# Antibody Fv variants against a glutaredoxin

The target was glutaredoxin from Thermodesulfobacteriota.

Target sequence: MQPSDIKLYALSTCSHCRNCKEFLAQCGFEYDCVDVDRLEPGERRQVLEEIKNINPNLSFPTLVIGDKVVIGFKKEEIQEILNSR

Starting Fv, with heavy (HC) and light (LC) chains each numbered sequentially: VH: EVQLLESGGGLVQPGGSLRLSCAASGFTFSDYKMSWVRQAPGKGLEWVSSISSDSGYIYYADSVKGRFTISRDNSKNTLYLQMNSLRAEDTAVYYCARHKLGNSNSGDYGMVWGQGTTVTVSS VL: QAVLTQPASLSASPGASASLTCTLRSGINVDDKMIYWYQQKPGSPPQYLLRYYSDAIKQQGSGVPSRFSGSKDASANAGILLISGLQSEDEADYYCMIYHNSAYVFGGGTKLTVL

In silico complex, binder last:
């Protein structure tokens, strides 16, 4: 799988995750989303271990932008990271 | 006015090499992600490769990995595609495309396309 | 299994409407994707028409007539390009595009004939 510049780990039922998706779409940023709750059990377990390395609390949304991680929907922090790129 | 002008296409034998160039003007080239998209005769569009503004992120379609190399020279406002080990299925018109950077209030979000340059791989 | 599937051709009469579909592969949810649409006439590069994510998040391309519009059919997992009031100059190839797995993916294109 090619690396993504923006990767969003989300739950399909999470309102903060939906708000994050809509913010990225409104701003015209291209991103890949993983709805962790919709993964098959083996893949979900593997992805949760990957997330745990960057966000030990396993909270959603977790946004990865290059080498930077934003935990939760922190609109101003996300905007600052993406505007500096 | 934004302009993208591809060059370097031509006729080449299988296994040969070509280097495509795309000269950019009318915008700050160093701010934009760029791509190559190709179209085989009578066929649809196929994304080939993308490169970030600072060359830090580079991606290839599976069909070209290991054979093609995308690069850019921001001081010359030029995008490149080095194509090695060419195959008949690489025959296409190759378009240079500029992506929109994400922000909330600027112009069109779709790709801006060049006129294309034709590559023919034939024995 | 193509990521995006479009019907190869579609015919419609002048003044009628054409509804062009772009169906996403199972496992990719149309609700999460910005659907881009491009028009291509013979001998020319593609041109951006519009993008659609939702009724609140969409964009008409500069100079693109308002008779072109985007939507989604969630039950069919598809993006839709609607062209109303068809004119002869609308005869062209139409491509949908999404960003997926660090790649840009195009549909196979639909040839629209206006006759």
């Amino acid at each position: 799988m090619q690396p993504s510049d923006i990767k969003l780990y989300a739950l399909s039922t999470c309102s903060h995750c939906r708000n994050c998706k809509e913010f990225l779409a409104q701003c015209g940023f291209e991103y890949d989303c993983v709805d962790v709750d919709r993964l098959e059990p083996g893949e979900r377990r593997q992805v949760l271990e990957e997330i745990k390395n960057i966000n030990p609390n396993l909270s959603f949304p977790t946004l990865v932008i290059g080498d930077k991680v934003v935990i939760g929907f922190k609109k101003e922090e996300i905007q600052e990271i993406l505007n500096s790129r | 006015e934004v302009q993208l002008l591809e060059s370097g296409g031509g006729l080449v034998q299988p296994g040969g090499s070509l280097r495509l160039s795309c000269a950019a003007s009318g915008f700050t080239f160093s701010d934009y992600k760029m791509s190559w998209v190709r179209q085989a005769p009578g066929k649809g569009l196929e994304w080939v490769s993308s490169i970030s503004s600072d060359s830090g992120y580079i991606y290839y379609a599976d069909s070209v990995k290991g054979r093609f190399t995308i690069s850019r020279d921001n001081s010359k406002n030029t995008l490149y595609l080095q194509m090695n080990s060419l195959r008949a299925e690489d025959t296409a018109v190759y378009y240079c495309a500029r992506h929109k950077l994400g922000n909330s209030n600027s112009g069109d979000y779709g790709m801006v396309w060049g006129q294309g340059t034709t590559v023919t791989v034939s024995s | 299994q193509a990521v995006l599937t479009q019907p190869a051709s579609l015919s419609a009469s002048p003044g009628a409407s054409a509804s062009l579909t772009c169906t996403l592969r199972s496992g990719i949810n149309v609700d999460d994707k910005m659907i881009y649409w491009y028009q291509q006439k013979p001998g020319s590069p593609p041109q951006y028409l519009l993008r659609y994510y939702s009724d609140a998040i969409k964009q008409q391309g500069s100079g693109v007539p308002s008779r072109f519009s985007g939507s989604k059919d969630a039950s069919a997992n598809a993006g839709i390009l609607l062209i109303s009031g068809l004119q002869s100059e609308d005869e062209a190839d139409y491509y949908c595009m999404i960003y997926h797995n660090s790649a840009y993916v195009f549909g196979g294109g639909t040839k629209l004939t206006v006759l």

All structures and binding outcomes below were computational estimates, and none was measured.

## Variant 1: HC Lys100 to Tyr, LC Asp32 to Asn

With HC Lys100 to Tyr and LC Asp32 to Asn applied, predicted binding was enhanced over the start. HC Lys100 had no lasting contact, whereas the tyrosine lay against target Gly28. LC Asp32 had formed a salt bridge with target Lys21 but sat near the negative target Asp35. Asparagine hydrogen-bonded to both and touched target Cys33, plausibly relieving charge repulsion. The pair went forward together as the working design.

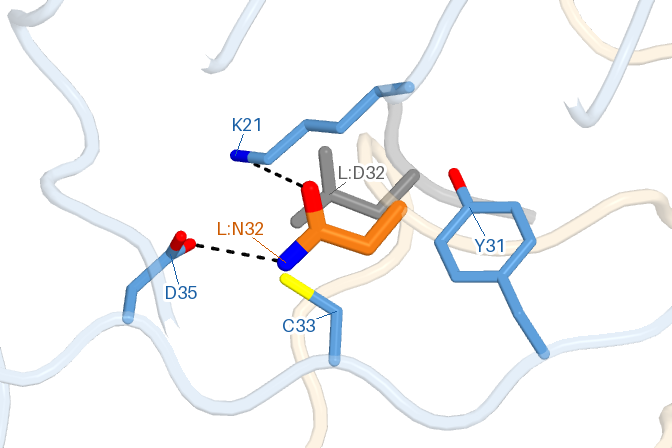
LC Asp32 to Asn, with the old side chain in gray, the new one in orange, and target Lys21, Tyr31, Cys33 and Asp35 in blue. These views use one predicted model apiece and draw its polar contacts as dashes; some don't hold up in repeat predictions, and the text doesn't count them.

## Variant 2: LC Asn32 to Asp, LC Tyr99 to His

Looked at LC Asn32 to Asp with LC Tyr99 to His. Predicted call: reduced binding. Aspartate restored both the salt bridge to target Lys21 and the like charge beside target Asp35. Histidine kept the tyrosine's contact with target Glu30 but lost its packing on Tyr31 and hydrogen bond to Asp5. Either replacement could have been responsible, and neither was kept.

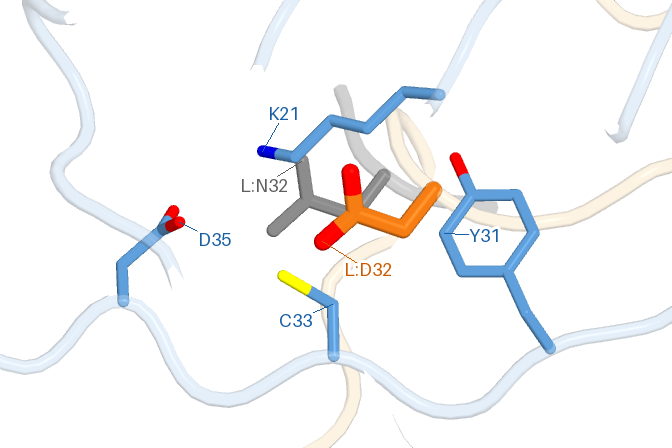
LC Asn32 to Asp beside target Lys21, Tyr31, Cys33 and Asp35.

## Variant 3: HC Gly102 to Leu, LC Ile57 to Asn

In the presence of HC Gly102 to Leu and LC Ile57 to Asn, modelled binding appeared diminished. The glycine had only grazed the target, while leucine reached target Gln2. LC Ile57 had covered target Glu22, Ala25 and Gln26 along a helix. Asparagine gave up Glu22 and hydrogen-bonded to the Ala25 backbone. That helix face may prefer a nonpolar partner, though leucine could also have been at fault. Both were dropped.

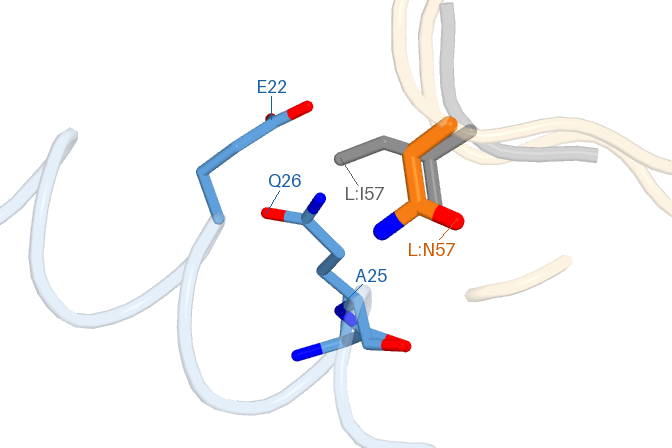
LC Ile57 to Asn beside target Glu22, Ala25 and Gln26.

## Variant 4: HC Tyr100 to Glu, LC Tyr104 to Phe

Given HC Tyr100 to Glu and LC Tyr104 to Phe, weaker binding was expected. Glutamate scarcely reached target Gly28, where the ring had rested. Phenylalanine still lay against target Glu30 but lacked the hydroxyl that had hydrogen-bonded to it. Adding an acid near an acidic patch and removing a donor were both plausible costs. The working design stood.

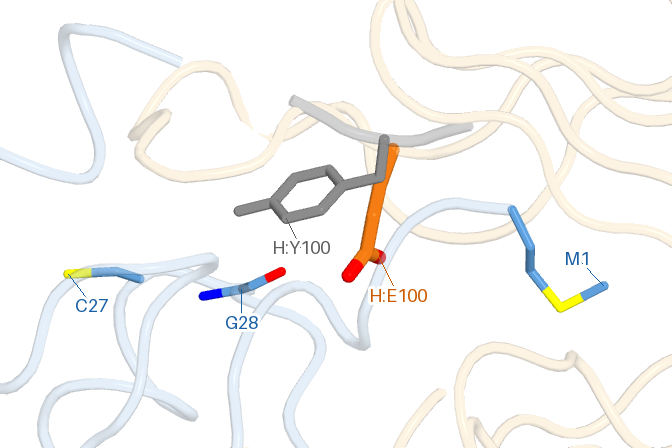
HC Tyr100 to Glu near target Met1, Cys27 and Gly28.

## Variant 5: HC Tyr57 to Gln, LC Asn32 to Val

If HC Tyr57 to Gln and LC Asn32 to Val were introduced, binding was predicted to weaken. Glutamine only brushed target Ser4, against which the tyrosine had packed. Valine touched target Lys21 and Cys33, but its hydrocarbon side chain could not reproduce the asparagine's hydrogen bonds to target Lys21 and Asp35. The effects could not be separated, and the pair was set aside.

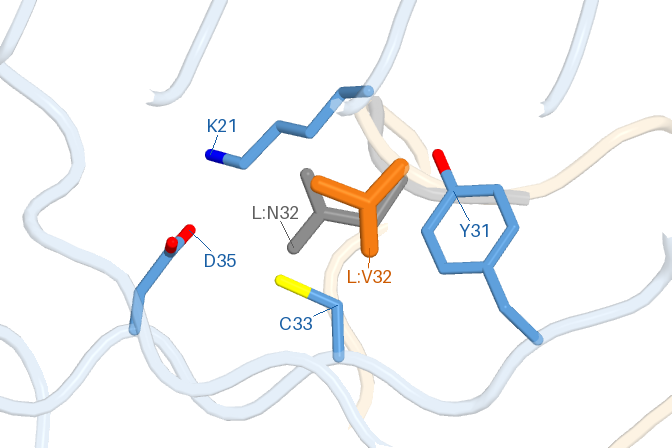
LC Asn32 to Val with target Lys21, Tyr31, Cys33 and Asp35.

## Variant 6: HC Tyr100 to Asn, LC His100 to Gly

When HC Tyr100 to Asn and LC His100 to Gly went into the binder, computed affinity fell. The short asparagine lost the tyrosine's packing on target Gly28 and found no stable substitute. LC position 100 merely skimmed target Asp32 before and after. The missing tyrosine seemed the likelier cause, although it was not isolated here. Neither replacement was retained.

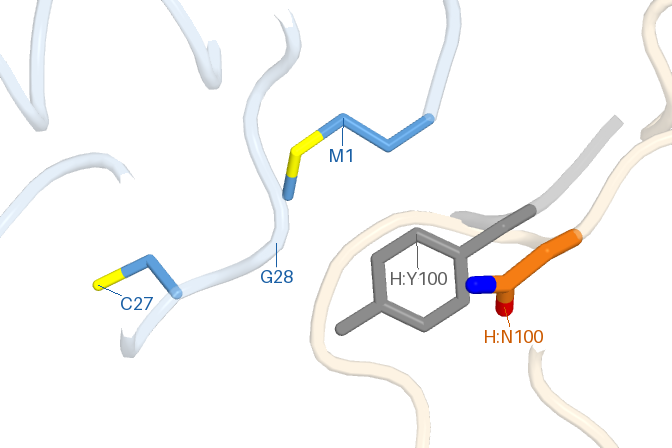
HC Tyr100 to Asn near target Met1, Cys27 and Gly28.

## Variant 7: HC Leu101 to Val, HC Gly102 to Val

With HC Leu101 to Val and HC Gly102 to Val applied, predicted binding improved. Position 101 made no persistent contact in either form. At 102, the glycine's glancing contacts became packing against target Gly28 and Phe29. Valine may have filled a small gap, and its branched side chain may also have stiffened the loop at either position. Both replacements joined the working design.

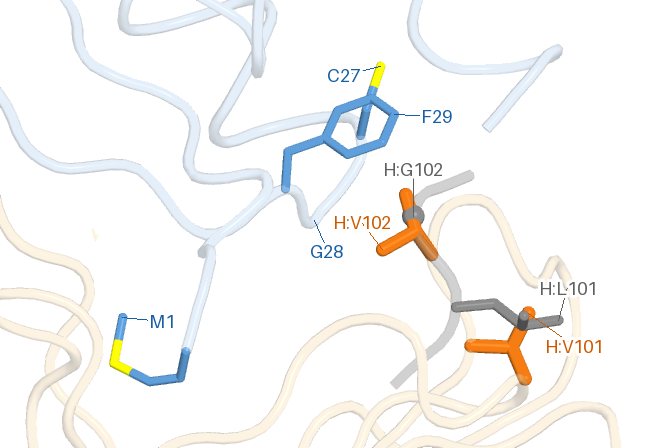
HC Leu101 to Val and HC Gly102 to Val with target Met1, Cys27, Gly28 and Phe29.

## Variant 8: LC Ala56 to Lys

Looked at LC Ala56 to Lys. Predicted call: essentially no change in binding. Alanine had been at the edge of contact with target Gln26, and lysine found no regular partner. The position probably lay too far out for the added charge to matter. Alanine stayed.

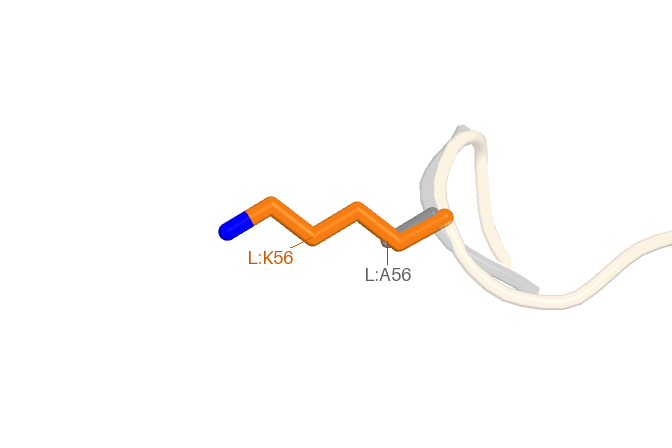
LC Ala56 to Lys, with no target residue near enough to be drawn.

## Variant 9: LC Met34 to Phe

In the presence of LC Met34 to Phe, modelled binding appeared enhanced. Methionine had packed only against target Ala25, while the ring also reached target Phe29 and Glu30, suggesting that a broad, rigid side chain filled this space better. Elsewhere, HC Ser53 gained hydrogen bonding to target Gln2, HC Lys33 lost its salt bridge to target Glu30, and HC Tyr100 stopped packing on target Gly28. The phenylalanine was carried forward.

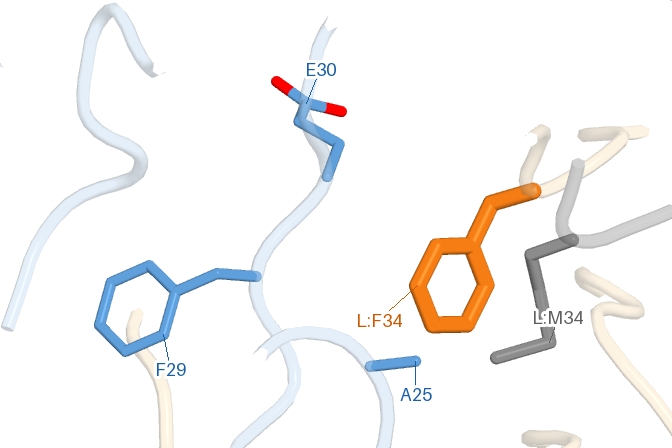
LC Met34 to Phe beside target Ala25, Phe29 and Glu30.

## Variant 10: LC His100 to Lys

Given LC His100 to Lys, expected binding was about unaltered. Lysine turned a marginal contact with target Asp32 into a salt bridge, but HC Tyr100 lost its packing and backbone hydrogen bond at target Glu30. These changes may have cancelled, or the bridge may have offered little over contact with water. Histidine was retained.

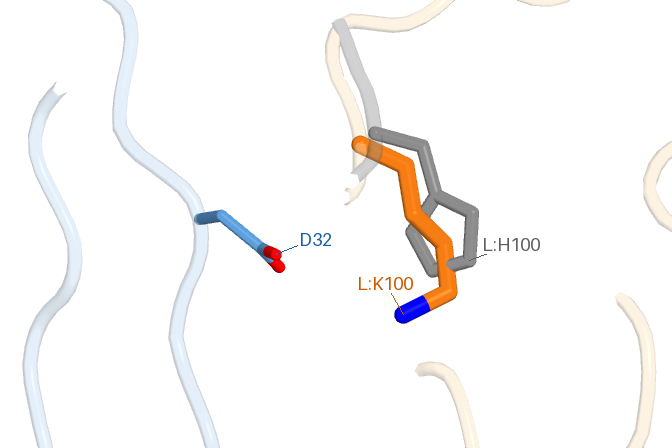
LC His100 to Lys beside target Asp32.

## Variant 11: HC Ser53 to Leu, HC Tyr59 to Arg

If HC Ser53 to Leu and HC Tyr59 to Arg were introduced, binding was predicted to weaken sharply. Leucine offered only packing where serine had hydrogen-bonded to target Gln2. Arginine exchanged the tyrosine's hydrogen bond and packing at target Asp5 for a salt bridge, and nearby HC Tyr57 left target Gly66 and Arg85 for Asp5. The new charge pair apparently could not offset the disruption, and both replacements were discarded.

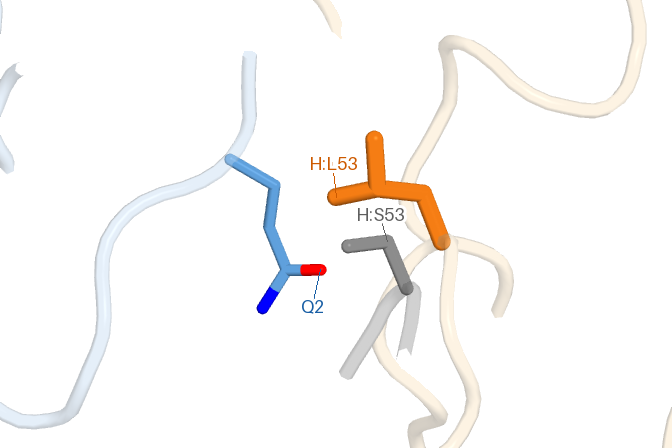
HC Ser53 to Leu beside target Gln2.

## Variant 12: HC Tyr100 to His

When HC Tyr100 to His went into the binder, computed affinity fell steeply. In the working design, the tyrosine now packed against target Pro3 and Glu30 and hydrogen-bonded to the backbone of target Gly28 and Glu30. Histidine preserved only the Glu30 packing, and HC Ser53 lost its bonds to target Gln2. The smaller ring seemed unable to span the site, so tyrosine stayed.

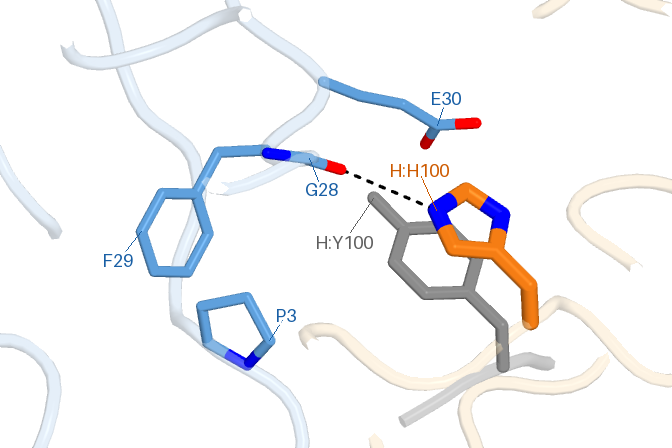
HC Tyr100 to His with target Pro3, Gly28, Phe29 and Glu30.

## Variant 13: HC Val102 to Tyr

With HC Val102 to Tyr applied, predicted binding was greatly reduced. Valine had rested against target Met1 and Phe29, with a main-chain hydrogen bond to Met1. Tyrosine kept Phe29 and reached target Pro3 and the Leu82 backbone, but released Met1. HC His99 and Tyr100 also lost their packing on target Pro3, suggesting that the bulky ring crowded its neighbours. Valine was kept.

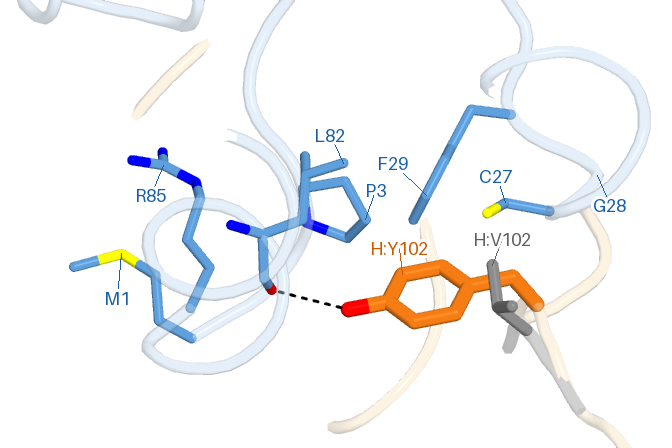
HC Val102 to Tyr with target residues including Met1, Pro3, Phe29 and Leu82.

## Variant 14: HC Val102 to Pro, HC Ser104 to Gly

Looked at HC Val102 to Pro with HC Ser104 to Gly. Predicted call: reduced binding. Proline lay against target Gly28 and Phe29 but lost the packing and main-chain bond to target Met1, perhaps because it constrains the backbone and has no amide hydrogen. HC position 104 had no settled contact either way, although glycine could have loosened the loop. Neither went forward.

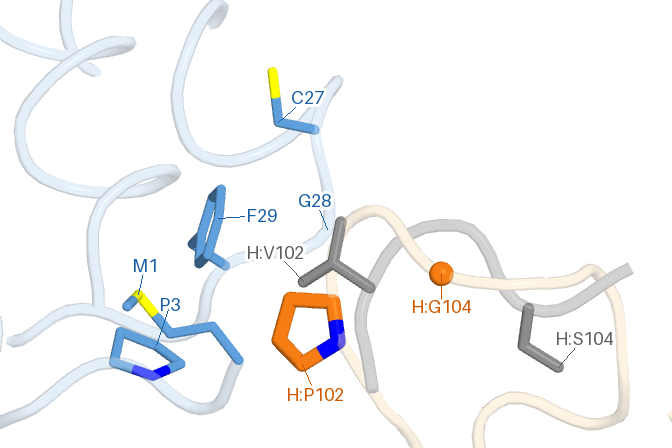
HC Val102 to Pro and HC Ser104 to Gly with target Met1, Pro3, Cys27, Gly28 and Phe29.

## Variant 15: HC Val101 to Leu, HC Val102 to Pro

In the presence of HC Val101 to Leu and HC Val102 to Pro, modelled binding appeared severely diminished. HC Val101 by now packed against target Met1, which leucine hardly reached. Proline again lost Met1, settling on target Pro3 and Phe29. The steeper fall than in variant 14 hinted that Val101 helped hold the target's N-terminus, though the variants also differed at HC position 104. Both valines remained.

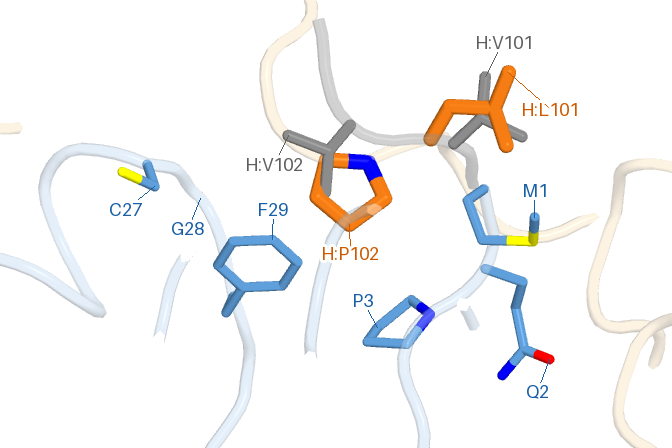
HC Val101 to Leu and HC Val102 to Pro with target residues including Met1, Gln2, Pro3 and Phe29.

## Variant 16: HC His99 to Ile, LC Tyr99 to His

Given HC His99 to Ile and LC Tyr99 to His, much weaker binding was expected. Isoleucine lost the HC histidine's contact with target Pro3. The new LC histidine retained target Glu30 but not the tyrosine's packing on Tyr31 and Asp32 or its hydrogen bond to Asp5. This echoed variant 2, although LC Tyr99 was never replaced alone. The working design was unchanged.

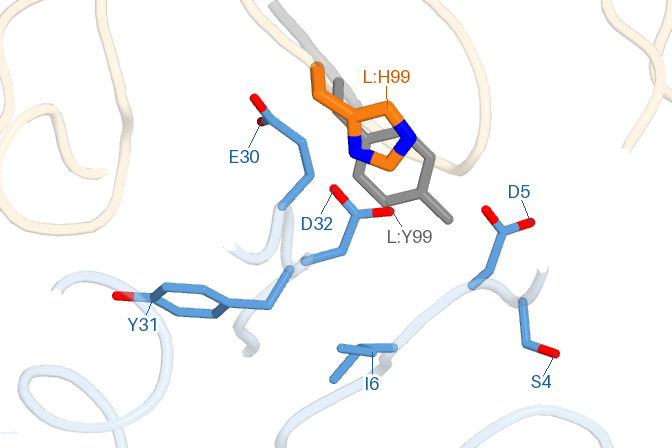
LC Tyr99 to His with target residues including Asp5, Glu30, Tyr31 and Asp32.

## Variant 17: HC Tyr100 to Lys

If HC Tyr100 to Lys was introduced, binding was predicted to weaken greatly. Lysine, the starting residue, hydrogen-bonded to the backbone of target Gly28 but lost the tyrosine's contacts with target Pro3 and Glu30. This reversal isolated the value of tyrosine in the working design: a flexible donor apparently could not stand in for the ring and hydroxyl together. Tyrosine was retained.

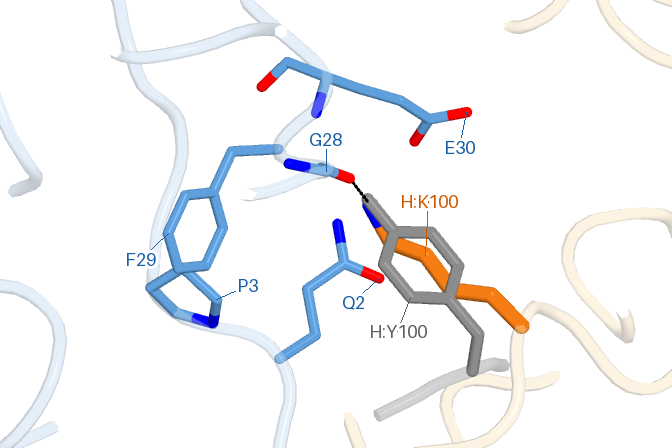
HC Tyr100 to Lys with target Gln2, Pro3, Gly28, Phe29 and Glu30.

## Variant 18: LC Arg51 to Lys

When LC Arg51 to Lys went into the binder, computed affinity dropped sharply. This framework arginine had hydrogen-bonded to the backbone of target Gly28, whereas lysine held no contact. The Fv shifted on the target, and HC Ser53 lost its bonds to target Gln2. Since charge was conserved, arginine's reach and hydrogen-bond geometry probably mattered. Arginine stayed.

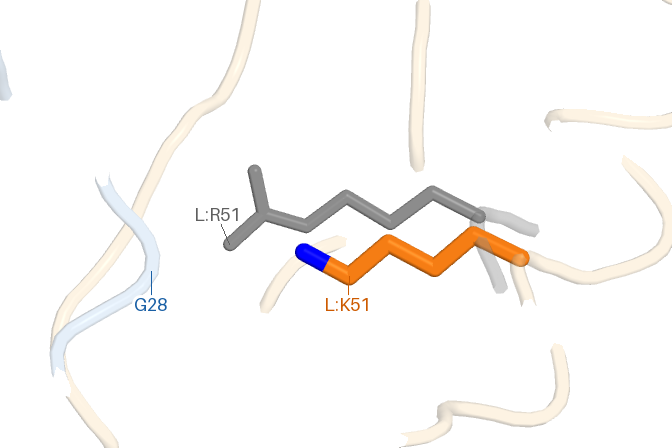
LC Arg51 to Lys beside target Gly28.

## The final design and what the target wants

Variant 9 was the best overall, with a confidently modelled interface and far better predicted binding than the start. It carried HC Lys100 to Tyr, Leu101 to Val and Gly102 to Val, plus LC Asp32 to Asn and Met34 to Phe.

Final sequence: VH: EVQLLESGGGLVQPGGSLRLSCAASGFTFSDYKMSWVRQAPGKGLEWVSSISSDSGYIYYADSVKGRFTISRDNSKNTLYLQMNSLRAEDTAVYYCARHYVVNSNSGDYGMVWGQGTTVTVSS VL: QAVLTQPASLSASPGASASLTCTLRSGINVDNKFIYWYQQKPGSPPQYLLRYYSDAIKQQGSGVPSRFSGSKDASANAGILLISGLQSEDEADYYCMIYHNSAYVFGGGTKLTVL

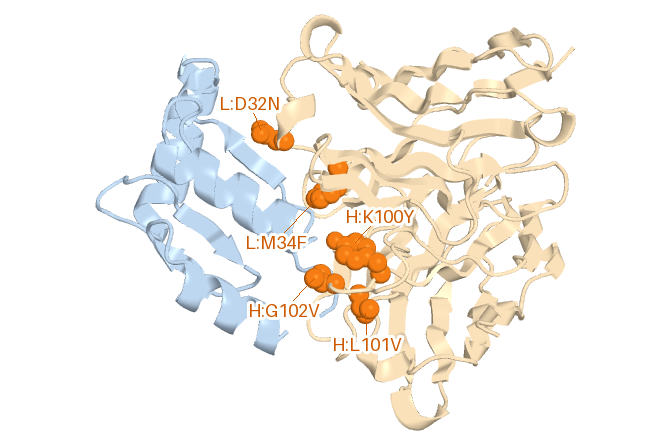
The final complex, with the target in pale blue, the binder in pale orange and side chains that differ from the start as orange spheres.

The predictions favored a binder that held both the target's N-terminal loop and its stretch from Ala25 to Asp32. Single replacements gave the clearest preferences: tyrosine at HC 100 to span target Pro3, Gly28 and Glu30; compact valine over tyrosine at HC 102, against target Met1 and Phe29; an aromatic ring at LC 34 over target Ala25, Phe29 and Glu30; and arginine at LC 51 to reach the target backbone.

Paired replacements gave more tentative support to a neutral amide at LC 32 between target Lys21 and Asp35, a small polar residue at HC 53 beside target Gln2, and histidine at HC 99 against target Pro3. They also leaned toward branched nonpolar residues, valine at HC 101 and isoleucine at LC 57, and toward tyrosines that both packed and hydrogen-bonded at HC 57 and 59 and LC 99 and 104.

The predictions argued against shortening those tyrosines, placing bulk or proline at HC 102, or treating lysine as equivalent to arginine at LC 51. No variant that added a salt bridge improved on the working design, so close packing and well-placed hydrogen bonds appeared to be favored over extra charge.